A VH/VL binder for a Sel1 repeat family protein: replacements at the interface, trial by trial

The target is a Sel1 repeat family protein from Pseudomonadota, and the stretch used here may be one domain of it. Sel1 repeats are short helical repeats that often mediate contacts between proteins.
Target sequence: MLENLHSNPNNLTKLETLTNEGNADVAYMLGWCYFKGERLPKDFDKSMAWLEKAKTLGDDRAEELMVYCRFLQIAELSKKYE

The binder is an antibody Fv, with a heavy chain (HC) and a light chain (LC). Residues are numbered sequentially along each chain as shown, not by an antibody scheme.
Starting binder: VH: EVKLVESGGGLVQPGGSLSLSCAASGFTFSLYVLTWVRQPPGKALEWLALILNVFNGETTEYSASVKGRFTISRDNSQSILYLQMNALRAEDSATYYCTRADLDTLNPDYWGQGTTLTVSS VL: DIQMTQSPASLSVSVGETVTITCRATKNIPGLVAWYQQKQGRSPQLLVYADDDLEDGVPSRFSGSGSGTQFSLRINSLQSEDFGNYYCQHQSATTITFGGGTKLEIK

This is the structural model for those sequences.
Amino acid sequence: MLENLHSNPNNLTKLETLTNEGNADVAYMLGWCYFKGERLPKDFDKSMAWLEKAKTLGDDRAEELMVYCRFLQIAELSKKYE
Amino acid sequence: EVKLVESGGGLVQPGGSLSLSCAASGFTFSLYVLTWVRQPPGKALEWLALILNVFNGETTEYSASVKGRFTISRDNSQSILYLQMNALRAEDSATYYCTRADLDTLNPDYWGQGTTLTVSS
Amino acid sequence: DIQMTQSPASLSVSVGETVTITCRATKNIPGLVAWYQQKQGRSPQLLVYADDDLEDGVPSRFSGSGSGTQFSLRINSLQSEDFGNYYCQHQSATTITFGGGTKLEIK
Repeated sequence: MLENLHSNPNNLTKLETLTNEGNADVAYMLGWCYFKGERLPKDFDKSMAWLEKAKTLGDDRAEELMVYCRFLQIAELSKKYE
Repeated sequence: EVKLVESGGGLVQPGGSLSLSCAASGFTFSLYVLTWVRQPPGKALEWLALILNVFNGETTEYSASVKGRFTISRDNSQSILYLQMNALRAEDSATYYCTRADLDTLNPDYWGQGTTLTVSS
Repeated sequence: DIQMTQSPASLSVSVGETVTITCRATKNIPGLVAWYQQKQGRSPQLLVYADDDLEDGVPSRFSGSGSGTQFSLRINSLQSEDFGNYYCQHQSATTITFGGGTKLEIK
């Protein structure tokens, strides 16, 4: 199901349905995929949105990764001034 | 080239104080998170403290082992990182490294050569 | 407060062998695990970050993997220059935790 998420929107929709049914691990996994750019295009905003959902569903890793994403977004802005 | 040069190590009695310095060059100092890491002879690396960059308010964080005794600070105008160490103990004896966190990963990617502190009677 | 338990503490192997070093976190972490090599008398050097990304200039015989509580560094076809100490490290935005280290000795 994780394979080809970018190229097969049916797989992504299936994973989204699992999170709507309360699956915290799937929400976290989508957040990680957007964070790394792994199987999905790198996107810190989408990553943090899925991690917030994972946190609400009880995932114990999500908040740490969300904070890290925010720091990386700020670091990207910092490169502008180098 | 990125350079980090620690100084200020030496021999100190238990209960004493010492300030370490790290002179930085080759990068825009104020934009980076900086850290101190120590290593007792023949033992593992131990992170001590970090100080955030200017965009994150230069907030400081400490490991439990040194909180309350050590103070990290930075002088962005001179590109110097400091570690003020008080109430020193024998277990603080180590080589102390200054590190720079990478902008893309926040991992320590550049390390100085270290300065050595010995705490003994 | 996360601890990283690293194993083995030491390992003696021949050139050409494959080794795996493991690091276990005391709770689920988001990854963000890095691996460092430290040669005798030198400062640590970053090898791997974000679990499996190789630092520029690091040979492809090094690879990282893992998730959850268990993370590994694999060295394929060990070379004589690979001896030294290896450390895992968990990175959050505000804290850094190192493993206890693995001493890799070449027979």

The site lies mostly on target helices. Its middle is greasy and aromatic: Trp32, Phe35, Leu65, Tyr68, Phe71 and Leu72. Charged residues surround it, among them Lys36, Arg61, Glu64, Lys79 and Glu82. In the starting model, HC loops cover Phe71, Ile74, Ser78 and Lys79, while LC loops cover Trp32 to Lys36 and Arg61 to Tyr68. Every structure and every outcome below is computed, not measured.

Trial 1. What happens when LC p.Ile29Gln/p.Ala93Ile is made in the starting binder, the current lead? Ile29, in CDR-L1, only grazes target Arg61. Ala93, in CDR-L3, rests against target Val67, Tyr68 and Phe71.

Result. The pair is strongly disfavored by the calculation, and the lead stands. The model settles on no reliable placement, so new contacts cannot be read. Possibly the bulkier Ile93 is too large for the space Ala93 fills, but the two replacements are not separated.

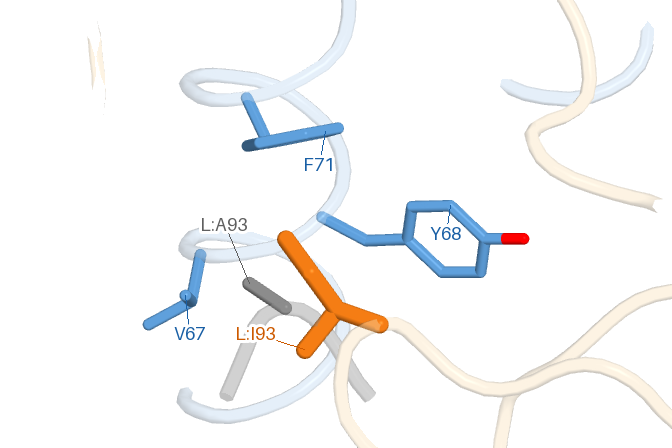
Close-up of LC p.Ala93Ile near target Val67, Tyr68 and Phe71, with the old side chain gray, the new one orange and the target's residues blue. Here and below, any dashes link polar atoms that lie close in one sampled model; the description keeps to bonds found in a majority of the models.

Trial 2. Can HC p.Phe55Gln be combined with LC p.Ile29Pro? Phe55, in CDR-H2, packs against target Ile74, Ser78 and Tyr81. Ile29 again has only its slight touch on Arg61.

Result. This combination is also strongly disfavored by the calculation; the lead is unchanged. No dependable pose emerges. One likely factor is that Gln55 gives up an aromatic, nonpolar surface for a polar one, though Pro29 may matter as much.

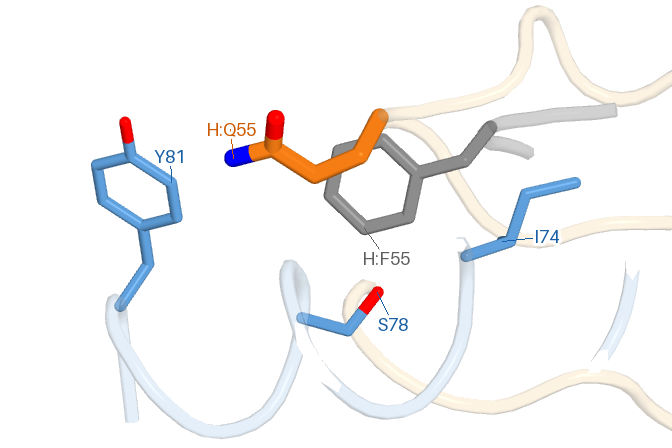
Close-up of HC p.Phe55Gln with target Ile74, Ser78 and Tyr81.

Trial 3. How does HC p.Thr105Asn fare together with LC p.Pro30Leu? Thr105, in CDR-H3, makes a hydrogen bond from its backbone to target Tyr68. Pro30, in CDR-L1, makes one from its backbone to target Tyr28 and packs on Tyr28, Arg61, Glu64 and Leu65.

Result. The calculation disfavors the pair, plainly though less severely than the previous two, and the lead stays. The binder's position is again uncertain. Both sites use backbone bonds, so a changed loop shape could be to blame; that is only an inference.

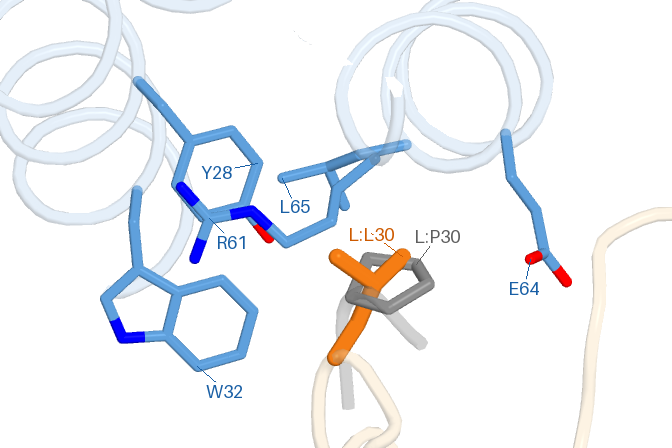
Close-up of LC p.Pro30Leu with target Tyr28, Trp32, Arg61, Glu64 and Leu65.

Trial 4. What do three light-chain replacements do together, LC p.Ile29Glu/p.Leu32Gln/p.Ala93Trp? Leu32, in CDR-L1, packs on target Phe35, Leu65 and Tyr68. Ala93 lies against Val67, Tyr68 and Phe71, and Ile29 barely reaches Arg61.

Result. The set is strongly disfavored by the calculation and is dropped. The model offers no trustworthy arrangement. Trp93 is far larger than Ala93, and Gln32 puts a polar group where a greasy one was; either could contribute.

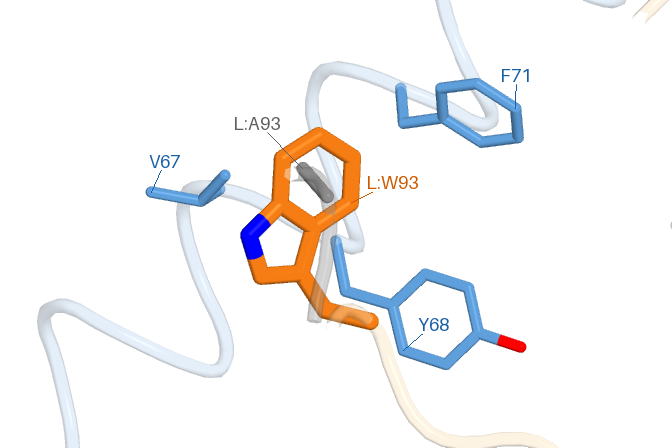
Close-up of LC p.Ala93Trp with target Val67, Tyr68 and Phe71.

Trial 5. Does CDR-L1 accept LC p.Pro30Asn/p.Leu32Tyr? Pro30 has its backbone bond to Tyr28 and its packing on Tyr28, Arg61, Glu64 and Leu65. Leu32 fills the space beside Phe35, Leu65 and Tyr68.

Result. By a wide margin, the double replacement is disfavored by the calculation, so the lead remains the starting binder. Its placement is unresolved. Tyr32 is bulkier than Leu32 and carries a hydroxyl, which may suit this nonpolar spot poorly, but Asn30 could equally be responsible.

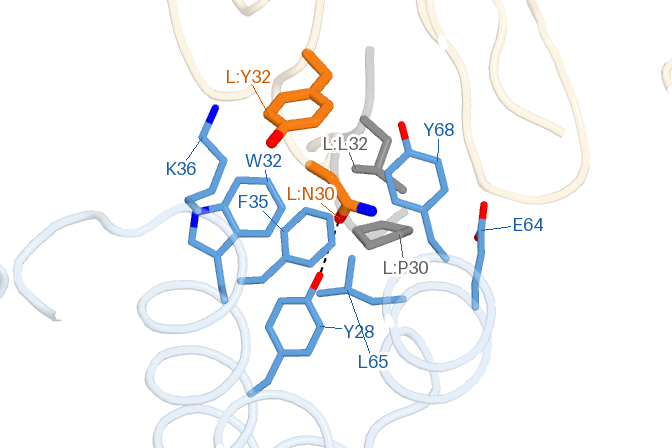
Close-up of LC p.Pro30Asn and p.Leu32Tyr with target Tyr28, Trp32, Phe35, Lys36, Glu64, Leu65 and Tyr68.

Trial 6. What does HC p.Asn56His/p.Leu103Asp change? Asn56, in CDR-H2, packs on target Phe71 and Ile74. Leu103, in CDR-H3, packs on target Lys79.

Result. The pair is favored by the calculation, and both replacements are carried forward in the new lead. His56 keeps Phe71 and Ile74, and Asp103 forms a salt bridge with Lys79, while Phe55 loses its contact with Ile74. Opposite charges at Lys79 may help, though the share of each replacement is unknown.

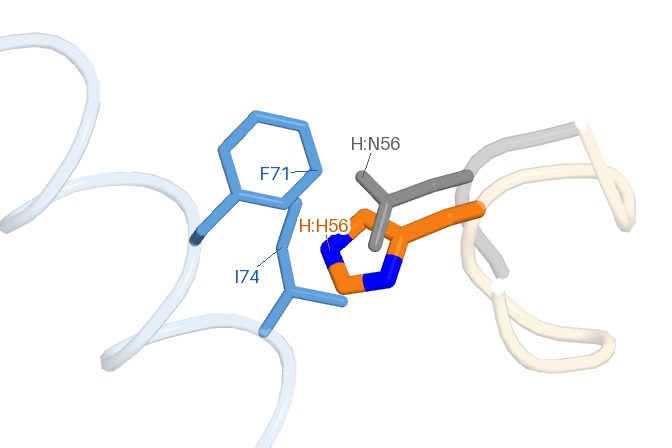
Close-up of HC p.Asn56His with target Phe71 and Ile74.

Trial 7. Are the same two positions open to other side chains, as in HC p.His56Gln/p.Asp103Leu? In the current lead, His56 packs on Phe71 and Ile74, and Asp103 is salt-bridged to Lys79.

Result. The calculation is neutral, neither favoring nor disfavoring the swap, so His56 and Asp103 stay. Gln56 retains both neighbors. Leu103 packs on Ala75 and Lys79 instead of pairing charges. Elsewhere HC Leu31 reaches Tyr81, HC Tyr32 gains a hydrogen bond to Glu82, and LC Pro30 stops packing on Tyr28. These gains and losses may offset one another.

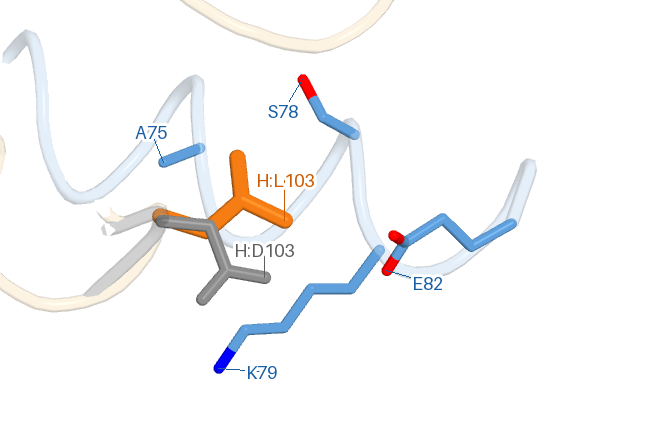
Close-up of HC p.Asp103Leu with target Ala75, Ser78, Lys79 and Glu82.

Trial 8. What if HC p.Thr105Ala is joined to LC p.Asp52Glu/p.Asp53Asn? Thr105 has its backbone bond to Tyr68. Asp52 and Asp53, in CDR-L2, both form salt bridges with target Lys36, and Asp52 also sits near the like-charged Glu38.

Result. The triple replacement is strongly disfavored by the calculation, and the lead is kept. The modelled pose is not reliable. Asn53 has no charge to offer Lys36, which may weaken that corner, but the three changes cannot be told apart.

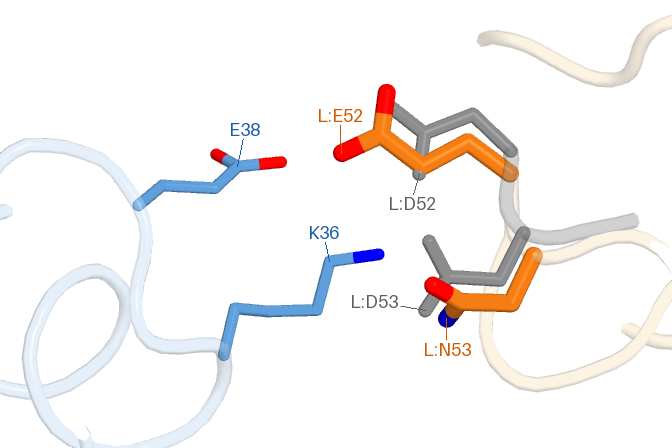
Close-up of LC p.Asp52Glu and p.Asp53Asn, the variant laid onto the earlier design's pose, with target Lys36 and Glu38.

Trial 9. Can HC p.Phe55Trp go with LC p.Pro30Gly? In the current lead, Phe55 packs on Ser78. Pro30 still holds Tyr28 through its backbone and packs on Tyr28, Arg61, Glu64 and Leu65.

Result. Here too the outcome is strongly disfavored by the calculation, and nothing is carried over. The binder finds no settled position. Gly30 has no side chain to pack and makes the loop more flexible, a plausible cause, while the larger Trp55 is another.

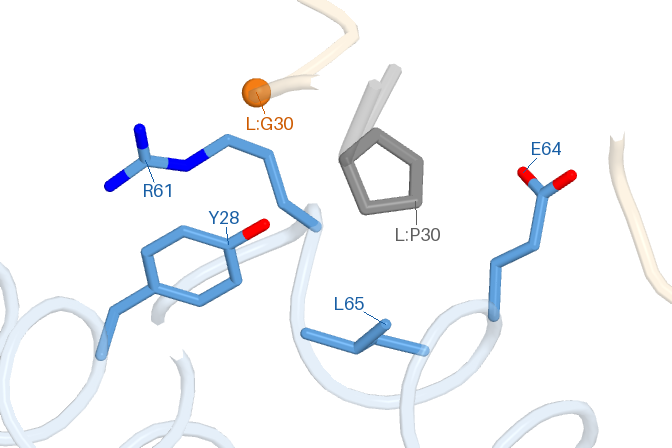
Close-up of LC p.Pro30Gly with target Tyr28, Arg61, Glu64 and Leu65.

Trial 10. How do three heavy-chain loops respond to HC p.Leu31Thr/p.Phe55Leu/p.Leu106Tyr? Leu31, in CDR-H1, packs on Glu82, and Phe55 on Ser78. Leu106, in CDR-H3, packs on Tyr68, Phe71 and Leu72.

Result. The set is disfavored by the calculation, and the lead holds. Thr31 has only a faint touch on Glu82. Leu55 packs on Ile74 as well as Ser78, Tyr106 keeps all three of its neighbors, and LC Gln91 now packs on Tyr68. These contacts do not explain the lower ranking.

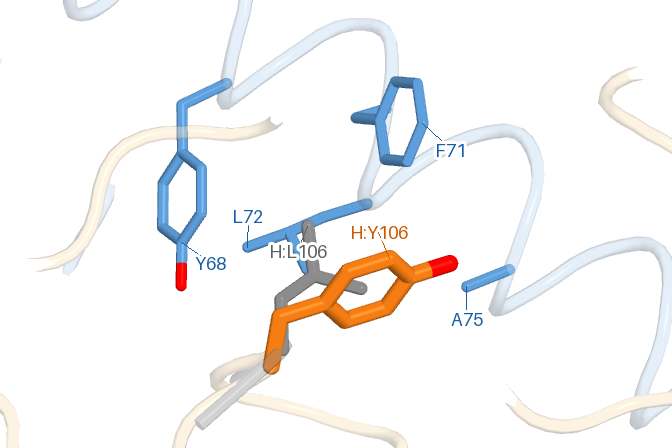
Close-up of HC p.Leu106Tyr with target Tyr68, Phe71, Leu72 and Ala75.

Trial 11. What follows from HC p.Phe55Thr with LC p.Leu32Met? Phe55 packs on Ser78, and Leu32 on Trp32, Phe35, Leu65 and Tyr68 of the target.

Result. The pair is disfavored by the calculation and set aside. Thr55 makes only marginal contact with Ile74 and Ser78. Met32 keeps Trp32, Phe35 and Tyr68 but loses Leu65. Less nonpolar contact is the probable reason, with the two contributions unresolved.

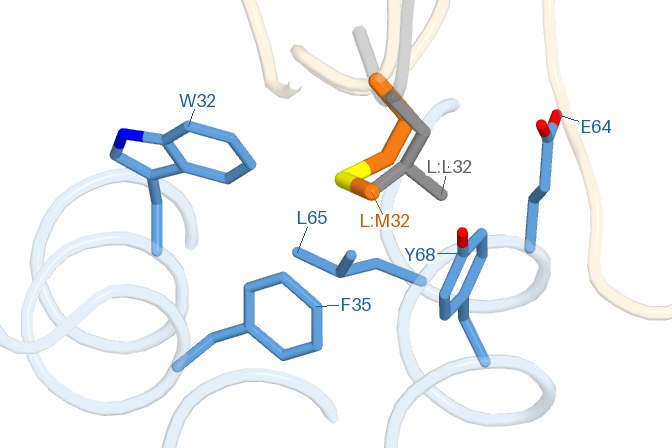
Close-up of LC p.Leu32Met with target Trp32, Phe35, Glu64, Leu65 and Tyr68.

Trial 12. What is the effect of HC p.Leu31Asp/p.Leu34Met with LC p.Asp51Ala? Leu31 packs on Glu82. Leu34, also in CDR-H1, has no steady contact with the target. Asp51, in CDR-L2, packs on target Trp32.

Result. The combination is strongly favored by the calculation, and all three replacements enter the new lead. The contacts do not account for this: Asp31 sits near the like-charged Glu82, Met34 and Ala51 have no steady target contact, and LC Pro30 loses both its bond to Tyr28 and its packing there. HC Val33 does gain packing on Phe71. Which replacement matters is unknown.

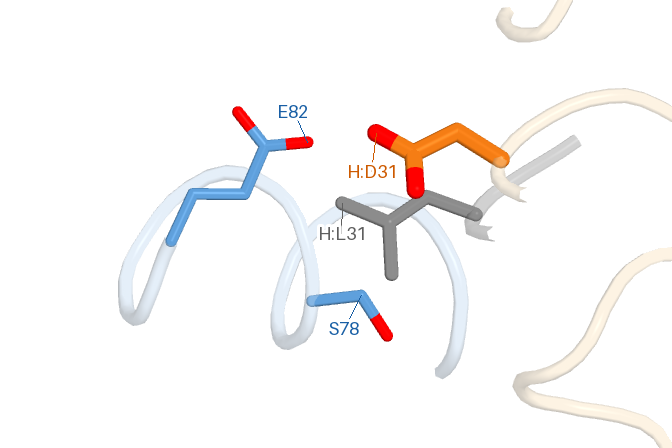
Close-up of HC p.Leu31Asp with target Ser78 and Glu82.

Trial 13. Does the heavy chain tolerate HC p.Leu52Lys/p.Thr105Glu/p.Leu106Pro? Leu52, in CDR-H2, packs on Phe71. Thr105 bonds to Tyr68 through its backbone, and Leu106 packs on Tyr68, Phe71 and Leu72.

Result. The calculation disfavors the set, and the lead is unchanged. Lys52 still packs on Phe71, but Glu105 has no steady contact, and Pro106 keeps only Tyr68. The shrunken nonpolar contact in CDR-H3 is a likely part of the cause.

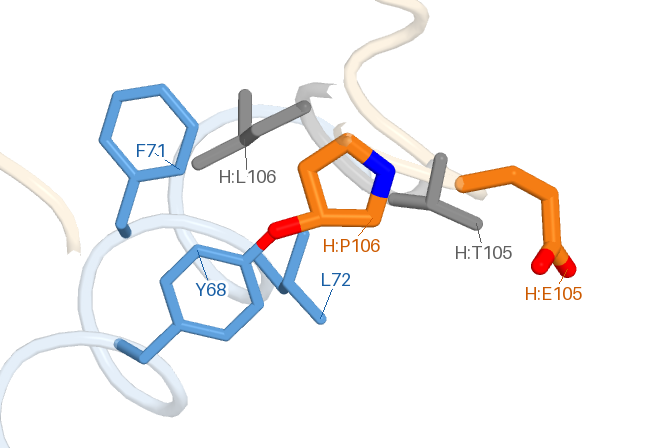
Close-up of HC p.Leu106Pro and p.Thr105Glu with target Tyr68, Phe71 and Leu72.

Trial 14. What if residues beside the contacts change, as in HC p.Asn53Pro/p.Asn107Gly? Asn53, in CDR-H2, and Asn107, in CDR-H3, have no steady target contact in the current lead.

Result. This too is disfavored by the calculation, and both Asn residues stay. Pro53 packs on Phe71 and Gly107 skims Tyr68. HC Asp103 gains Leu72 and Leu106 gains Phe35, but Leu52 and Leu106 lose Phe71, and Thr105 loses its backbone bond to Tyr68. Pro and Gly both alter backbone freedom, which may have shifted the loops.

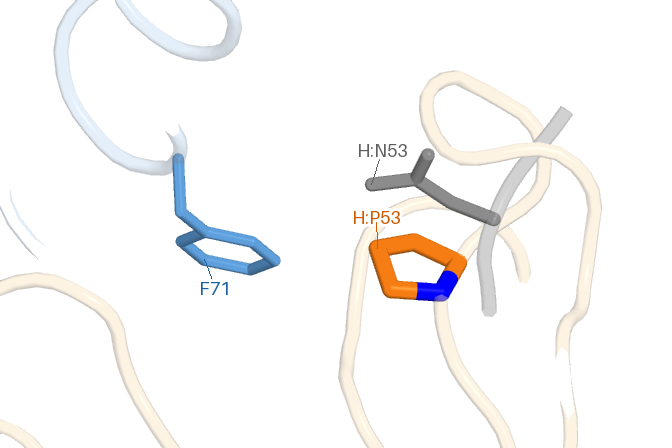
Close-up of HC p.Asn53Pro with target Phe71.

Trial 15. Does HC p.Ala101Leu/p.Asp102Ser matter? Both residues are in CDR-H3, and neither has a steady contact with the target.

Result. The calculation is indifferent to the pair, and the lead keeps Ala101 and Asp102. Leu101 and Ser102 make no steady contact either, which fits the lack of change.

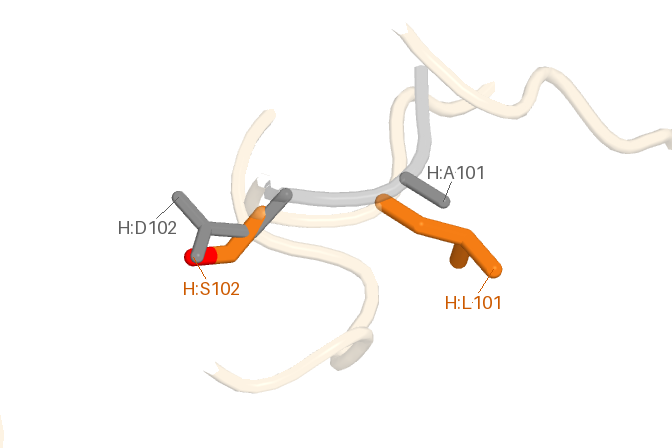
Close-up of HC p.Ala101Leu and p.Asp102Ser, with no target residue close enough to be drawn.

Trial 16. How does HC p.Leu52Thr combine with LC p.Leu32Lys/p.Asp52Glu? HC Leu52 packs on Phe71. LC Leu32 packs on Phe35, Leu65 and Tyr68, and LC Asp52 is salt-bridged to Lys36 with Glu38 nearby.

Result. The trio is strongly disfavored by the calculation, and the lead stands. No firm pose is found. A charged Lys32 among nonpolar and aromatic residues is a reasonable suspect, but it is not tested alone.

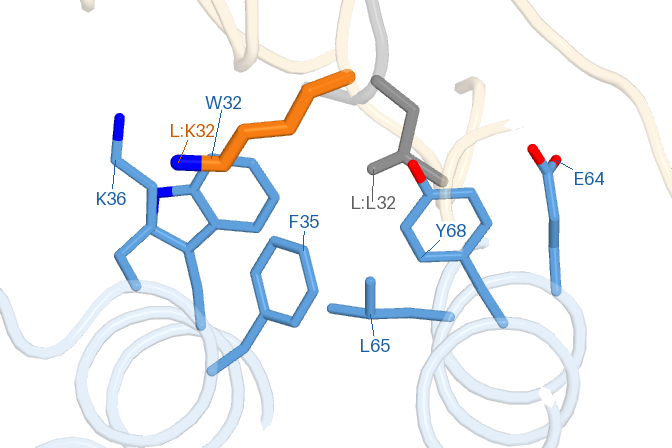
Close-up of LC p.Leu32Lys, the variant laid onto the earlier design's pose, with target Trp32, Phe35, Lys36, Glu64, Leu65 and Tyr68.

The overall best is therefore the lead from trial 12, which carries HC p.Leu31Asp/p.Leu34Met/p.Asn56His/p.Leu103Asp and LC p.Asp51Ala. It is strongly favored by the calculation over the starting binder, and its interface is modelled with confidence.
Final binder: VH: EVKLVESGGGLVQPGGSLSLSCAASGFTFSDYVMTWVRQPPGKALEWLALILNVFHGETTEYSASVKGRFTISRDNSQSILYLQMNALRAEDSATYYCTRADDDTLNPDYWGQGTTLTVSS VL: DIQMTQSPASLSVSVGETVTITCRATKNIPGLVAWYQQKQGRSPQLLVYAADDLEDGVPSRFSGSGSGTQFSLRINSLQSEDFGNYYCQHQSATTITFGGGTKLEIK

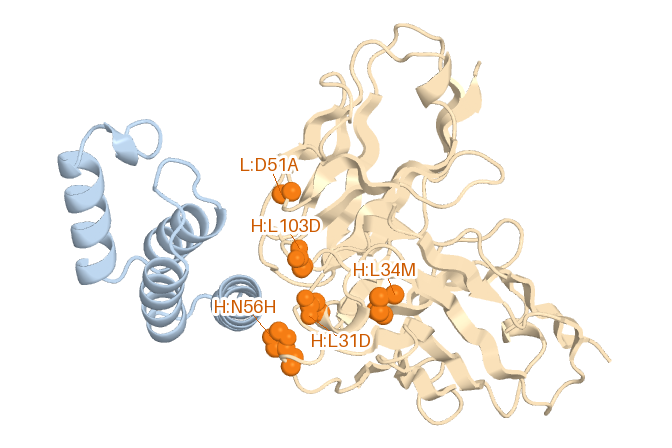
The whole final complex, with the target pale blue, the binder pale orange and the side chains that differ from the start shown as orange spheres.

What does this target want from a binder? The predictions favor nonpolar side chains over its greasy middle: HC Leu52 and Leu106 around Phe71, and LC Leu32 against Phe35, Leu65 and Tyr68. At LC 32, sets containing Gln, Tyr, Met or Lys all rank lower. LC 93 appears to want a small residue, since the sets with Ile or Trp both fall far behind. Phe at HC 55 and Pro at LC 30 are also best kept, as every set that changes them loses ground. At the charged edge, LC Asp52 and Asp53 face Lys36, and sets that alter them do badly. HC 103 is more forgiving: Asp pairs with Lys79, yet Leu ranks about the same when His56 also becomes Gln. The backbone bond from HC Thr105 to Tyr68 seems worth protecting, so loop-altering changes nearby call for caution. HC Asp31 is a reminder that a like charge near Glu82 need not spoil a design. Almost all these replacements were tried in company, so each lesson is a lead to test singly, not a settled rule.